The target is FadM, a long-chain acyl-CoA thioesterase from Sporosarcina. The site combines the strand at the start of its chain, a neighbouring helix and loop, and a patch of lysines. The binder is a 90-residue miniprotein.

Target sequence, possibly a single domain: MKISTEIQVMNEDIDIFNHMNYKRYIEHLENERAEWFRSINIPFSAMVARNIAAVILKLEVEYVKEAQLGERLTIKTKPMKMGTKSFSLKQVIYNENNEVMTKSICTFVMFDTSTRNSIPVVEEIARHFHHSKIT

Starting binder: DDALNAEIEALIEQLRELGMDVSITVEDVVVKDEDDDEPEPVRRMRIDVDGQELTVEAPQPFSDDELKEAALAVLAHRLKRRRRALARAQ

Predicted complex (target, then binder):
Amino acid sequence: MKISTEIQVMNEDIDIFNHMNYKRYIEHLENERAEWFRSINIPFSAMVARNIAAVILKLEVEYVKEAQLGERLTIKTKPMKMGTKSFSLKQVIYNENNEVMTKSICTFVMFDTSTRNSIPVVEEIARHFHHSKIT
Amino acid sequence: DDALNAEIEALIEQLRELGMDVSITVEDVVVKDEDDDEPEPVRRMRIDVDGQELTVEAPQPFSDDELKEAALAVLAHRLKRRRRALARAQ
């Protein structure tokens, strides 16, 4: 499952030098990860109801190009890789010219909040990942 | 199936009653990701609420009911967010 969202750089996103604040990139990336879980029918509220969580282990962000006020950006989010108890999402932000603005990898650990232990990735998430098998 | 369609239509109507433009389209396309060597068939759904577009690309096989459930979740979130914003503006 891949998602793509269009946003426009607004005044609230801009610092005093008229370019997008780096914290705003992180917020947009976070919002789109939430949208990805929603789009696969396991929103955070459903996880809470089941006493599970996808806990961020690592967030990697590469800032390639700065965005300006009024620019339209496209944020793409897709599954990247899965282990037994972990999985990662890859996100890329593009401008109107399809140039890369930001790259991100977010790695999660699957967690049972009632036992406070890591657990295998739940089926609702795992089914969106591929395992490479060497023949 | 008919129940999911009725729920989607109800959410769309409620968003439109709040003054928002809503459109949904679904198409079957073949896409090539820059990270992948092979083109793959996907179901592409586009949901636009007041100019804020979300595109979902689901690899085949992916059922109509699964797409409708995703649409429900997205629309319900957009409606909740809009209602919260209106309530704060009182």
């Amino acid at each position: 499952m891949k998602i793509s969202t269009e946003i426009q750089v607004m005044n609230e996103d801009i610092d005093i030098f008229n370019h997008m604040n780096y914290k705003r990139y992180i917020e947009h990336l976070e919002n789109e990860r939430a949208e990805w879980f929603r789009s696969i029918n396991i929103p955070f509220s459903a996880m809470v109801a089941r006493n599970i969580a996808a806990v961020i282990l690592k967030l990697e962000v590469e800032y390639v190009k700065e965005a300006q006020l009024g620019e339209r950006l496209t944020i793409k989010t897709k599954p990247m890789k899965m282990g037994t108890k972990s999985f990662s999402l890859k996100q890329v932000i593009y401008n109107e010219n399809n140039e890369v603005m930001t790259k991100s990898i977010c790695t999660f650990v699957m967690f049972d909040t009632s036992t406070r232990n890591s657990i295998p990735v739940v089926e609702e998430i795992a089914r969106h990942f591929h395992h490479s098998k060497i023949t | 199936d008919d129940a999911l369609n009725a729920e989607i239509e109800a959410l769309i109507e409620q968003l439109r009653e709040l003054g928002m433009d809503v459109s949904i389209t679904v198409e079957d396309v073949v896409v090539k990701d820059e990270d992948d060597d092979e083109p793959e068939p996907v179901r592409r759904m586009r949901i636009d609420v007041d100019g804020q577009e979300l595109t979902v690309e689901a690899p085949q096989p992916f059922s109509d009911d699964e797409l409708k459930e995703a649409a429900l979740a997205v629309l319900a979130h957009r409606l909740k967010r809009r209602r919260r914003a209106l309530a704060r503006a009182q």

Every structure and binding effect described here is a computational prediction, and none has been measured.

At the outset, the binder's third strand pairs with the target's first, its second helix lies against target Arg38, Ser39 and Asn41, and an acidic binder loop meets target Lys2, Lys78 and Lys90. Each trial changes the incumbent, meaning the best design so far, and is compared with it.

Trial 1 is E40Q/P59V. Binder Glu40, on the second strand, has no lasting target contact, and Pro59, in a loop, grazes target Met1. What does the pair do to predicted binding?

Result: It weakens predicted binding, and the incumbent stays. Neither new residue holds a contact. Binder Ala58 slips off target Met1, and hydrogen bonds to target Tyr94 and Asn41 disappear. Losing proline's rigidity or glutamate's charge could be responsible.

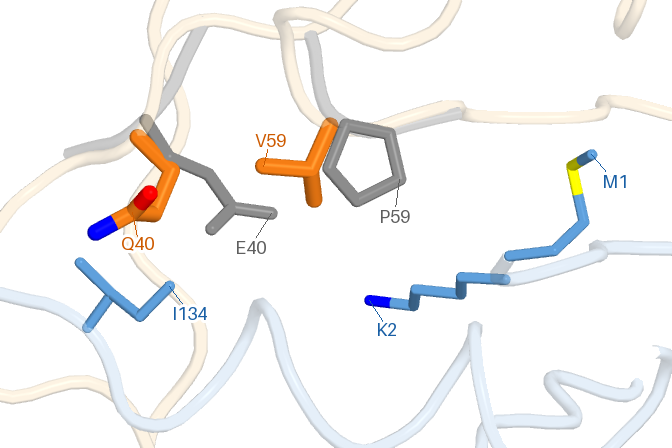
E40Q/P59V with target Met1, Lys2 and Ile134; in the close-ups, old side chains are gray, new ones orange and target residues blue. In every panel, a dashed line is a polar contact in that particular model; the text goes by what most predictions agree on, which may be fewer bonds.

Trial 2 is D33E/A70Q. In the acidic loop, binder Asp33 forms salt bridges with target Lys2 and Lys78. In the second helix, Ala70 rests on target Ser39 and makes a backbone hydrogen bond to target Asn41. Is predicted binding increased, decreased or unchanged?

Result: Greatly decreased, with no reliable placement of the binder. Both side chains grow, and glutamine may crowd a space suited to alanine, but either change could be at fault.

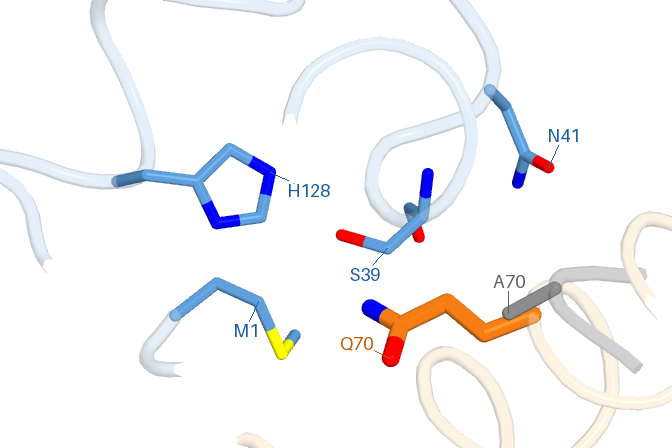
A70Q with target Met1, Ser39, Asn41 and His128.

Trial 3 is E53V/E69N. Binder Glu53, on the pairing strand, brushes target Ser4, Thr5 and Glu6, while Glu69, in the second helix, skims target Asn41. Would these changes tighten or loosen the modelled grip?

Result: Tighten it, so this design becomes the incumbent. Val53 nestles against target Glu6, and Asn69 remains peripheral. Binder Arg78 gains a salt bridge with target Glu35, though it also nears the like-charged target Arg38. Valine suits strands and removes a negative charge beside Glu6, which may help, although the two changes are not separated.

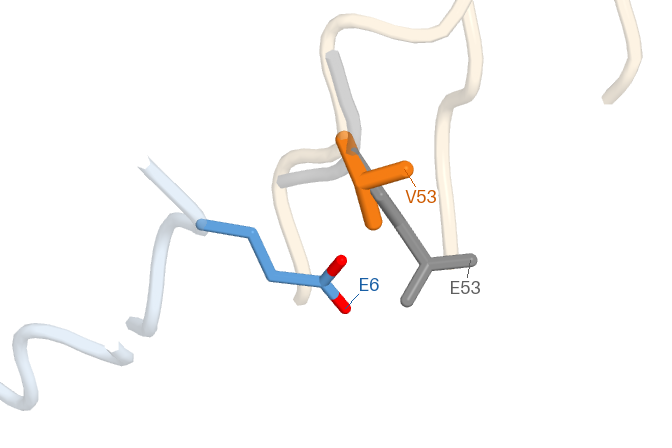
E53V with target Glu6.

Trial 4 is V56A/E57K, both on the pairing strand. Binder Val56 lies against target Met1 and Ile3, and Glu57 shares a backbone hydrogen bond with target Lys2. What happens to predicted binding?

Result: It weakens sharply, and no dependable complex emerges. Alanine offers less hydrophobic surface, and lysine brings a positive charge near target Lys2. Either could undermine the pairing.

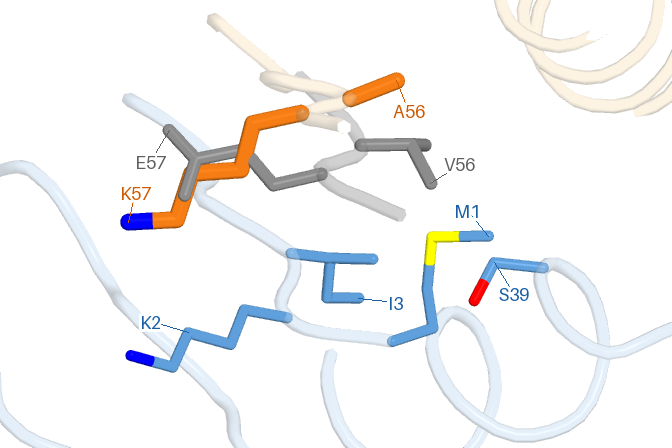
V56A/E57K with target Met1, Lys2, Ile3 and Ser39.

Trial 5 is Q52K/A73I. Binder Gln52, on the pairing strand, has no regular partner, and Ala73, in the second helix, touches target Arg38. Does predicted binding increase, decrease or stay unchanged?

Result: It increases, and both changes carry forward. Ile73 reaches across target Arg38, Asn41 and Pro43, whereas Lys52 only grazes target Thr5. Binder Val56 now meets target Ser39, and Glu66 and Ala70 make backbone hydrogen bonds to target Asn41. Isoleucine plausibly fills space that alanine leaves empty, though lysine may contribute too.

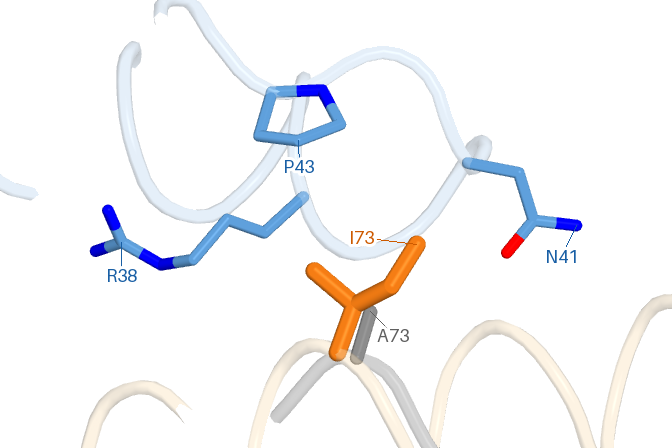
A73I with target Arg38, Asn41 and Pro43.

Trial 6 is K52I/A58G. Binder Lys52 lightly touches target Thr5, and Ala58, on the same strand, sits against target Met1. Would the modelled grip tighten or loosen?

Result: Loosen severely, leaving the binder's position uncertain. Glycine removes the methyl group facing target Met1 and makes the strand more flexible. That is a plausible cause, but isoleucine's part is unknown.

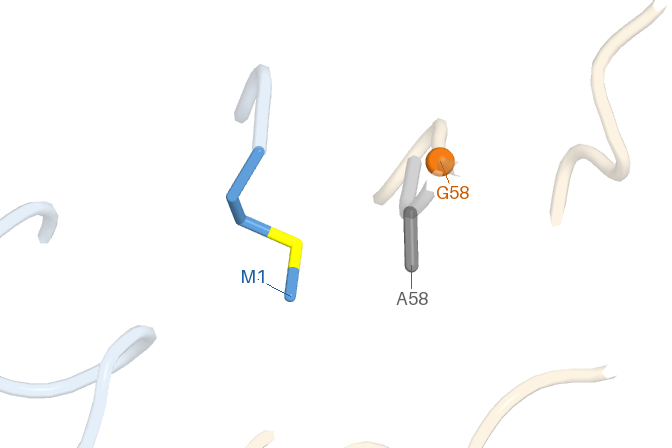
A58G with target Met1.

Trial 7 is E57D alone. Binder Glu57 pairs through its backbone with target Lys2. What does shortening this acidic side chain do to predicted binding?

Result: It strengthens predicted binding, and Asp57 joins the incumbent. The backbone bond persists, and binder Glu34 loses its hydrogen bond to target Tyr94. These contacts do not explain the gain.

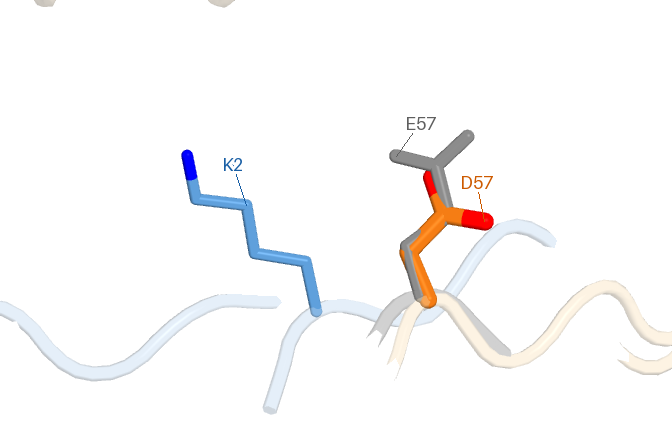
E57D with target Lys2.

Trial 8 is V53M. Binder Val53 now makes a backbone hydrogen bond with target Glu6. Is predicted binding increased, decreased or unchanged?

Result: Essentially unchanged, so valine stays. Met53 keeps the bond and leans on target Glu6, and binder Glu34 regains target Tyr94. The position seems to accept either uncharged side chain, perhaps because the backbone does most of the work.

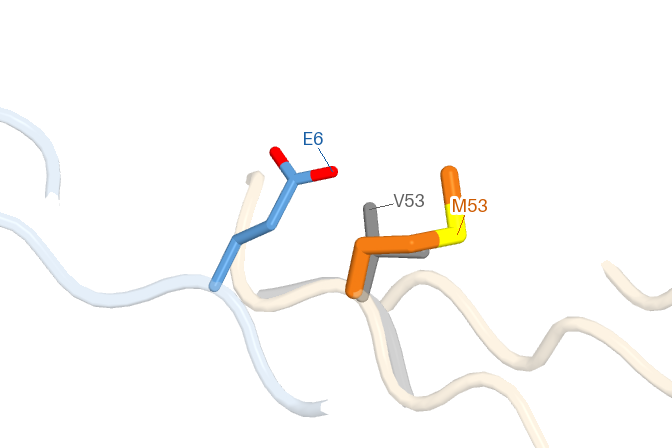
V53M with target Glu6.

Trial 9 is L54M/D57E. On the pairing strand, binder Leu54 fits against target Ile3 and Glu35, and Asp57 bonds to the backbone of target Lys2. Would this pair tighten or loosen the modelled grip?

Result: Loosen it considerably. Both positions keep their partners, but binder Phe62 leaves target Met1, and Glu66 and Ala70 lose their bonds to target Asn41. Returning to the less favored Glu57 probably costs something, and methionine may add to the loss.

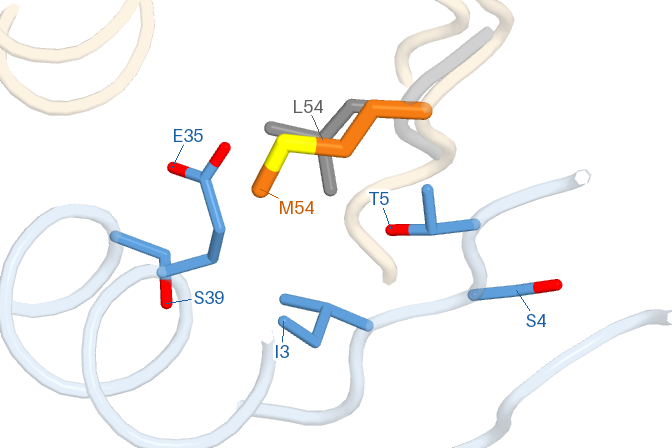
L54M with target Ile3, Ser4, Thr5, Glu35 and Ser39.

Trial 10 is E40D/L54F. In the incumbent, binder Glu40 has a salt bridge with target Lys2, and Leu54 contacts target Ile3 and Glu35. What is the predicted effect on binding?

Result: It becomes much weaker. Asp40 and Phe54 retain those same partners, so the contacts offer no explanation. A rigid ring might fit poorly between the target's strand and helix, but the shorter acid cannot be excluded.

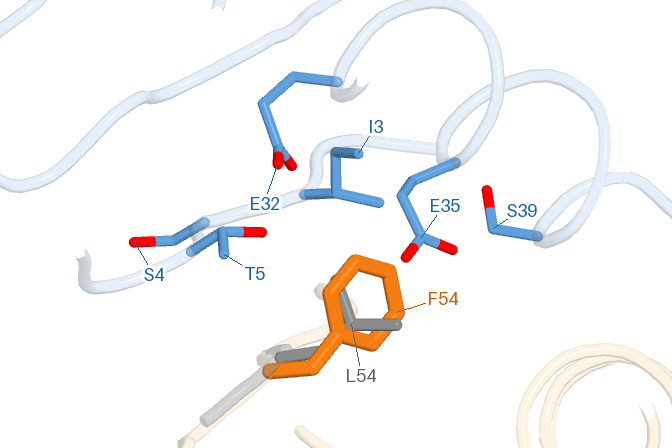
L54F with target Ile3, Thr5, Glu32, Glu35 and Ser39.

Trial 11 is V56Q/H77Y. Binder Val56 touches target Met1, Ile3 and Ser39, and His77, in the second helix, lies along target Arg38. Does predicted binding rise, fall or hold steady?

Result: It falls steeply. Gln56 gains a hydrogen bond to target Ser39 but loses Ile3, while Tyr77 stays on target Arg38. A polar bond may be poor compensation for hydrophobic packing here, though tyrosine could share the blame.

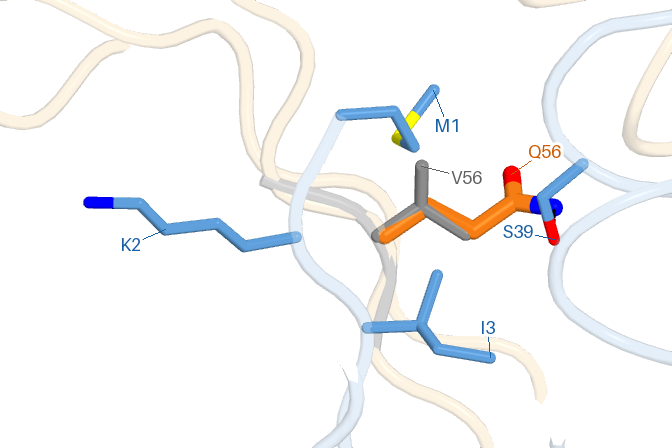
V56Q with target Met1, Lys2, Ile3 and Ser39.

Trial 12 is L54M by itself, replacing the binder leucine that meets target Ile3 and Glu35. Would it tighten or loosen the modelled grip?

Result: Loosen it, though less than when combined with D57E. Met54 reaches the same target residues, and binder Val53 adds side-chain contact with target Glu6. Since methionine is also hydrophobic, leucine's compact, branched shape probably matters.

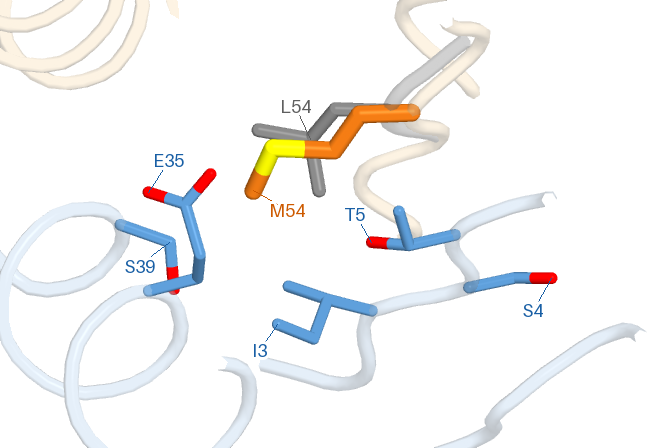
L54M with target Ile3, Ser4, Thr5, Glu35 and Ser39.

Trial 13 is K52F/F62L. Binder Lys52 skims target Thr5 and Glu6, and Phe62, in the loop after the pairing strand, rests against target Met1 and His128. What do these changes do to predicted binding?

Result: They weaken it greatly. Phe52 only brushes target Glu6, and Leu62 hardly reaches target Met1. Binder Val74 settles onto the target helix, but Leu54 loses target Ile3 and Glu35, and Val56 loses target Ser39. The binder appears to shift, possibly because leucine cannot cover what the ring does.

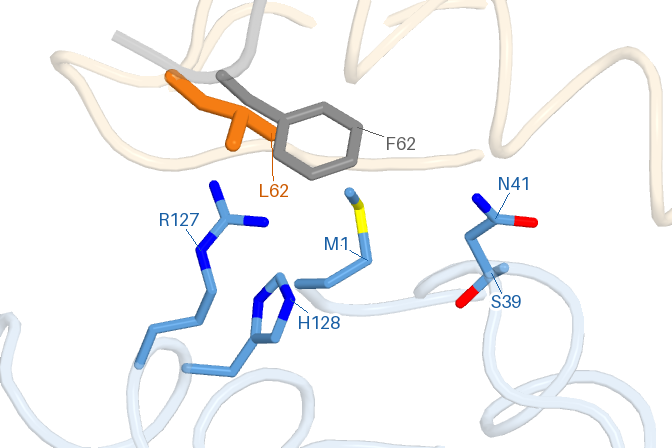
F62L with target Met1, Ser39, Asn41, Arg127 and His128.

Trial 14 is D36P/A58V. Binder Asp36, in the acidic loop, forms a salt bridge with target Lys2, and Ala58 touches target Met1. Is predicted binding increased, decreased or unchanged?

Result: Markedly decreased. Pro36 has no stable partner, and Val58, although larger than alanine, makes only slight contact with target Met1. Binder Asp33 abandons target Lys2 and Lys78 for Lys76. Proline may reshape the loop, valine may fit badly, or both.

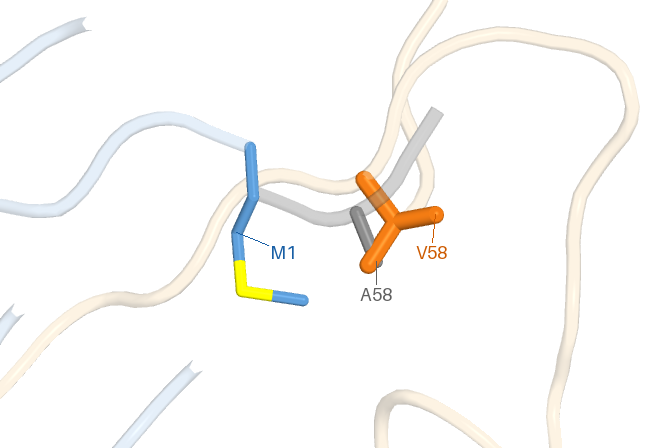
A58V with target Met1.

Trial 15 is V74T. Binder Val74, in the second helix, makes glancing contact with target Glu35, Arg38 and Ser39. Would threonine tighten or loosen the modelled grip?

Result: Loosen it a great deal. Thr74 grazes only target Glu35, and binder Arg78 moves away from target Arg38. Such small differences hardly explain the loss. Exchanging a methyl for a hydroxyl may put a polar group in a sheltered spot or disturb the binder's own packing.

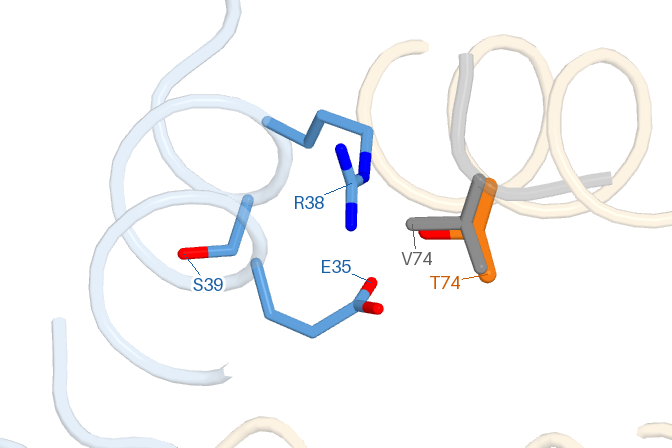
V74T with target Glu35, Arg38 and Ser39.

Trial 16 is D33P/R78I. Binder Asp33 bridges to target Lys2 and Lys78. Binder Arg78, in the second helix, pairs with target Glu35 while lying near target Arg38. How does predicted binding respond?

Result: It weakens drastically. Neither replacement keeps a target contact, and binder Asp36 also loses target Lys2. Losing these salt bridges probably outweighs any relief from repulsion between the arginines, or the new bridge from binder Glu34 to target Lys76.

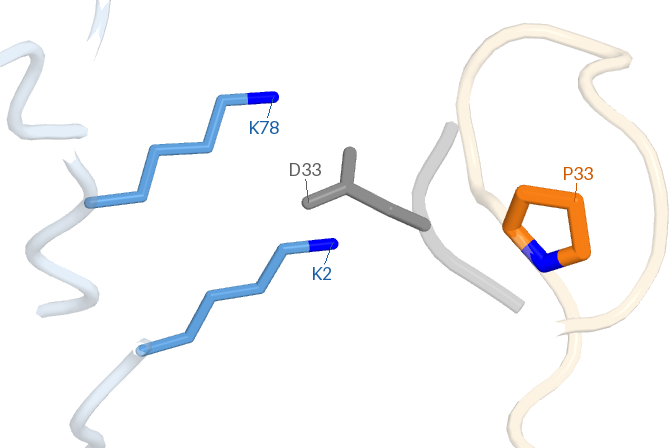
D33P with target Lys2 and Lys78.

Trial 17 is A70V/I73A. Binder Ala70 touches target Ser39 and hydrogen-bonds to target Asn41, and Ile73 spans target Arg38, Asn41 and Pro43. Does predicted binding increase, decrease or stay unchanged?

Result: It decreases. Val70 keeps Ser39 but loses the bond to Asn41, as does binder Glu66, and Ala73 reaches only Arg38. This fits a preference for a small residue at 70 and a larger one at 73, without isolating either.

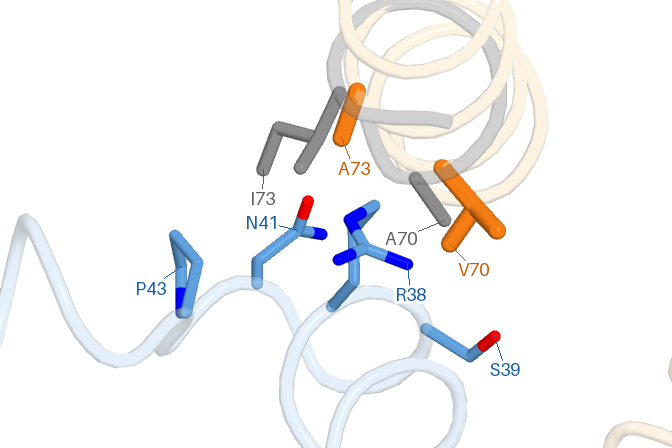
A70V/I73A with target Arg38, Ser39, Asn41 and Pro43.

Trial 18 is D33G/F62L. Binder Asp33 engages target Lys2 and Lys78, and Phe62 contacts target Met1 and His128. Would the modelled grip tighten or loosen?

Result: Loosen. Gly33 loses its hold on the target, and Leu62 again just skims target Met1. Binder Asp35 and Asp36 lose their salt bridges, although Glu34 picks up target Lys78. Asp33 may organize the whole loop, but the missing ring could also account for the decline.

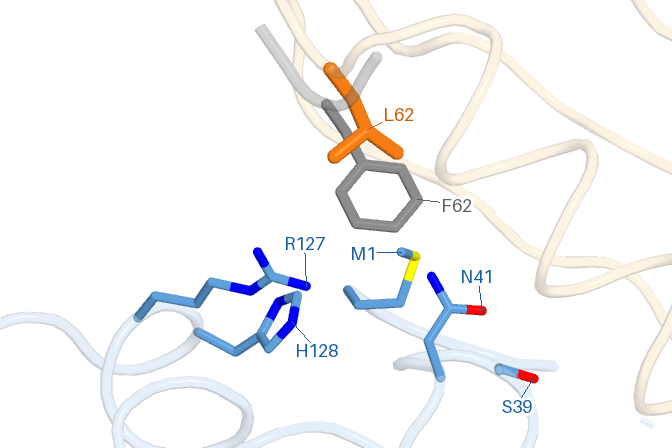
F62L with target Met1, Ser39, Asn41, Arg127 and His128.

Trial 19 is L54R, at the binder position facing target Ile3 and Glu35. What does arginine in place of leucine do to predicted binding?

Result: It weakens predicted binding severely, with no credible bound arrangement. Arginine could in principle pair with target Glu35, but its long, charged side chain probably fits this spot even less well than methionine does.

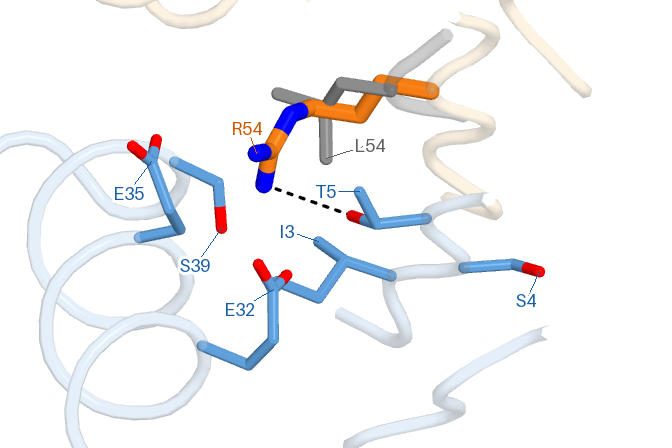
L54R with target Ile3, Thr5, Glu32, Glu35 and Ser39.

The best design is the incumbent from trial 7, carrying Q52K/E53V/E57D/E69N/A73I. It is predicted to bind far better than the starting binder, and its interface is modelled with confidence.

Final binder: DDALNAEIEALIEQLRELGMDVSITVEDVVVKDEDDDEPEPVRRMRIDVDGKVLTVDAPQPFSDDELKNAALIVLAHRLKRRRRALARAQ

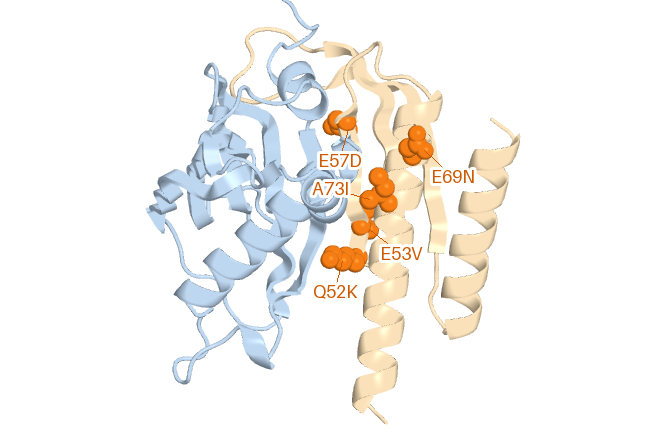
The whole final complex, with the target pale blue, the binder pale orange and side chains that differ from the start as orange spheres.

What does this target want from a binder? The predictions favor a strand whose positions 53, 55 and 57 pair with the backbone of target Glu6, Ser4 and Lys2. Valine or methionine serves at 53, and aspartate is preferred to glutamate at 57. Between these, binder Leu54, Val56 and Ala58 supply closely fitted hydrophobic side chains for target Ile3 and Met1, with the ring of binder Phe62 covering target Met1 and His128.

On the binder's helix, they favor small Ala70 against target Ser39, bulkier Ile73 across target Arg38, Asn41 and Pro43, and nonpolar Val74, with His77 beside target Arg38. Charges complete the modelled interface: binder Asp33, Asp35, Asp36 and Glu40 meet target lysines, binder Glu66 meets target Arg127, and binder Arg78 meets target Glu35.

The clearest changes to avoid, each tested alone, are methionine or arginine at 54 and threonine at 74. Paired changes also argue, less decisively, against shrinking 56 or making it polar, resizing 58, removing the ring at 62, enlarging 70, or putting proline or glycine in place of the loop's aspartates.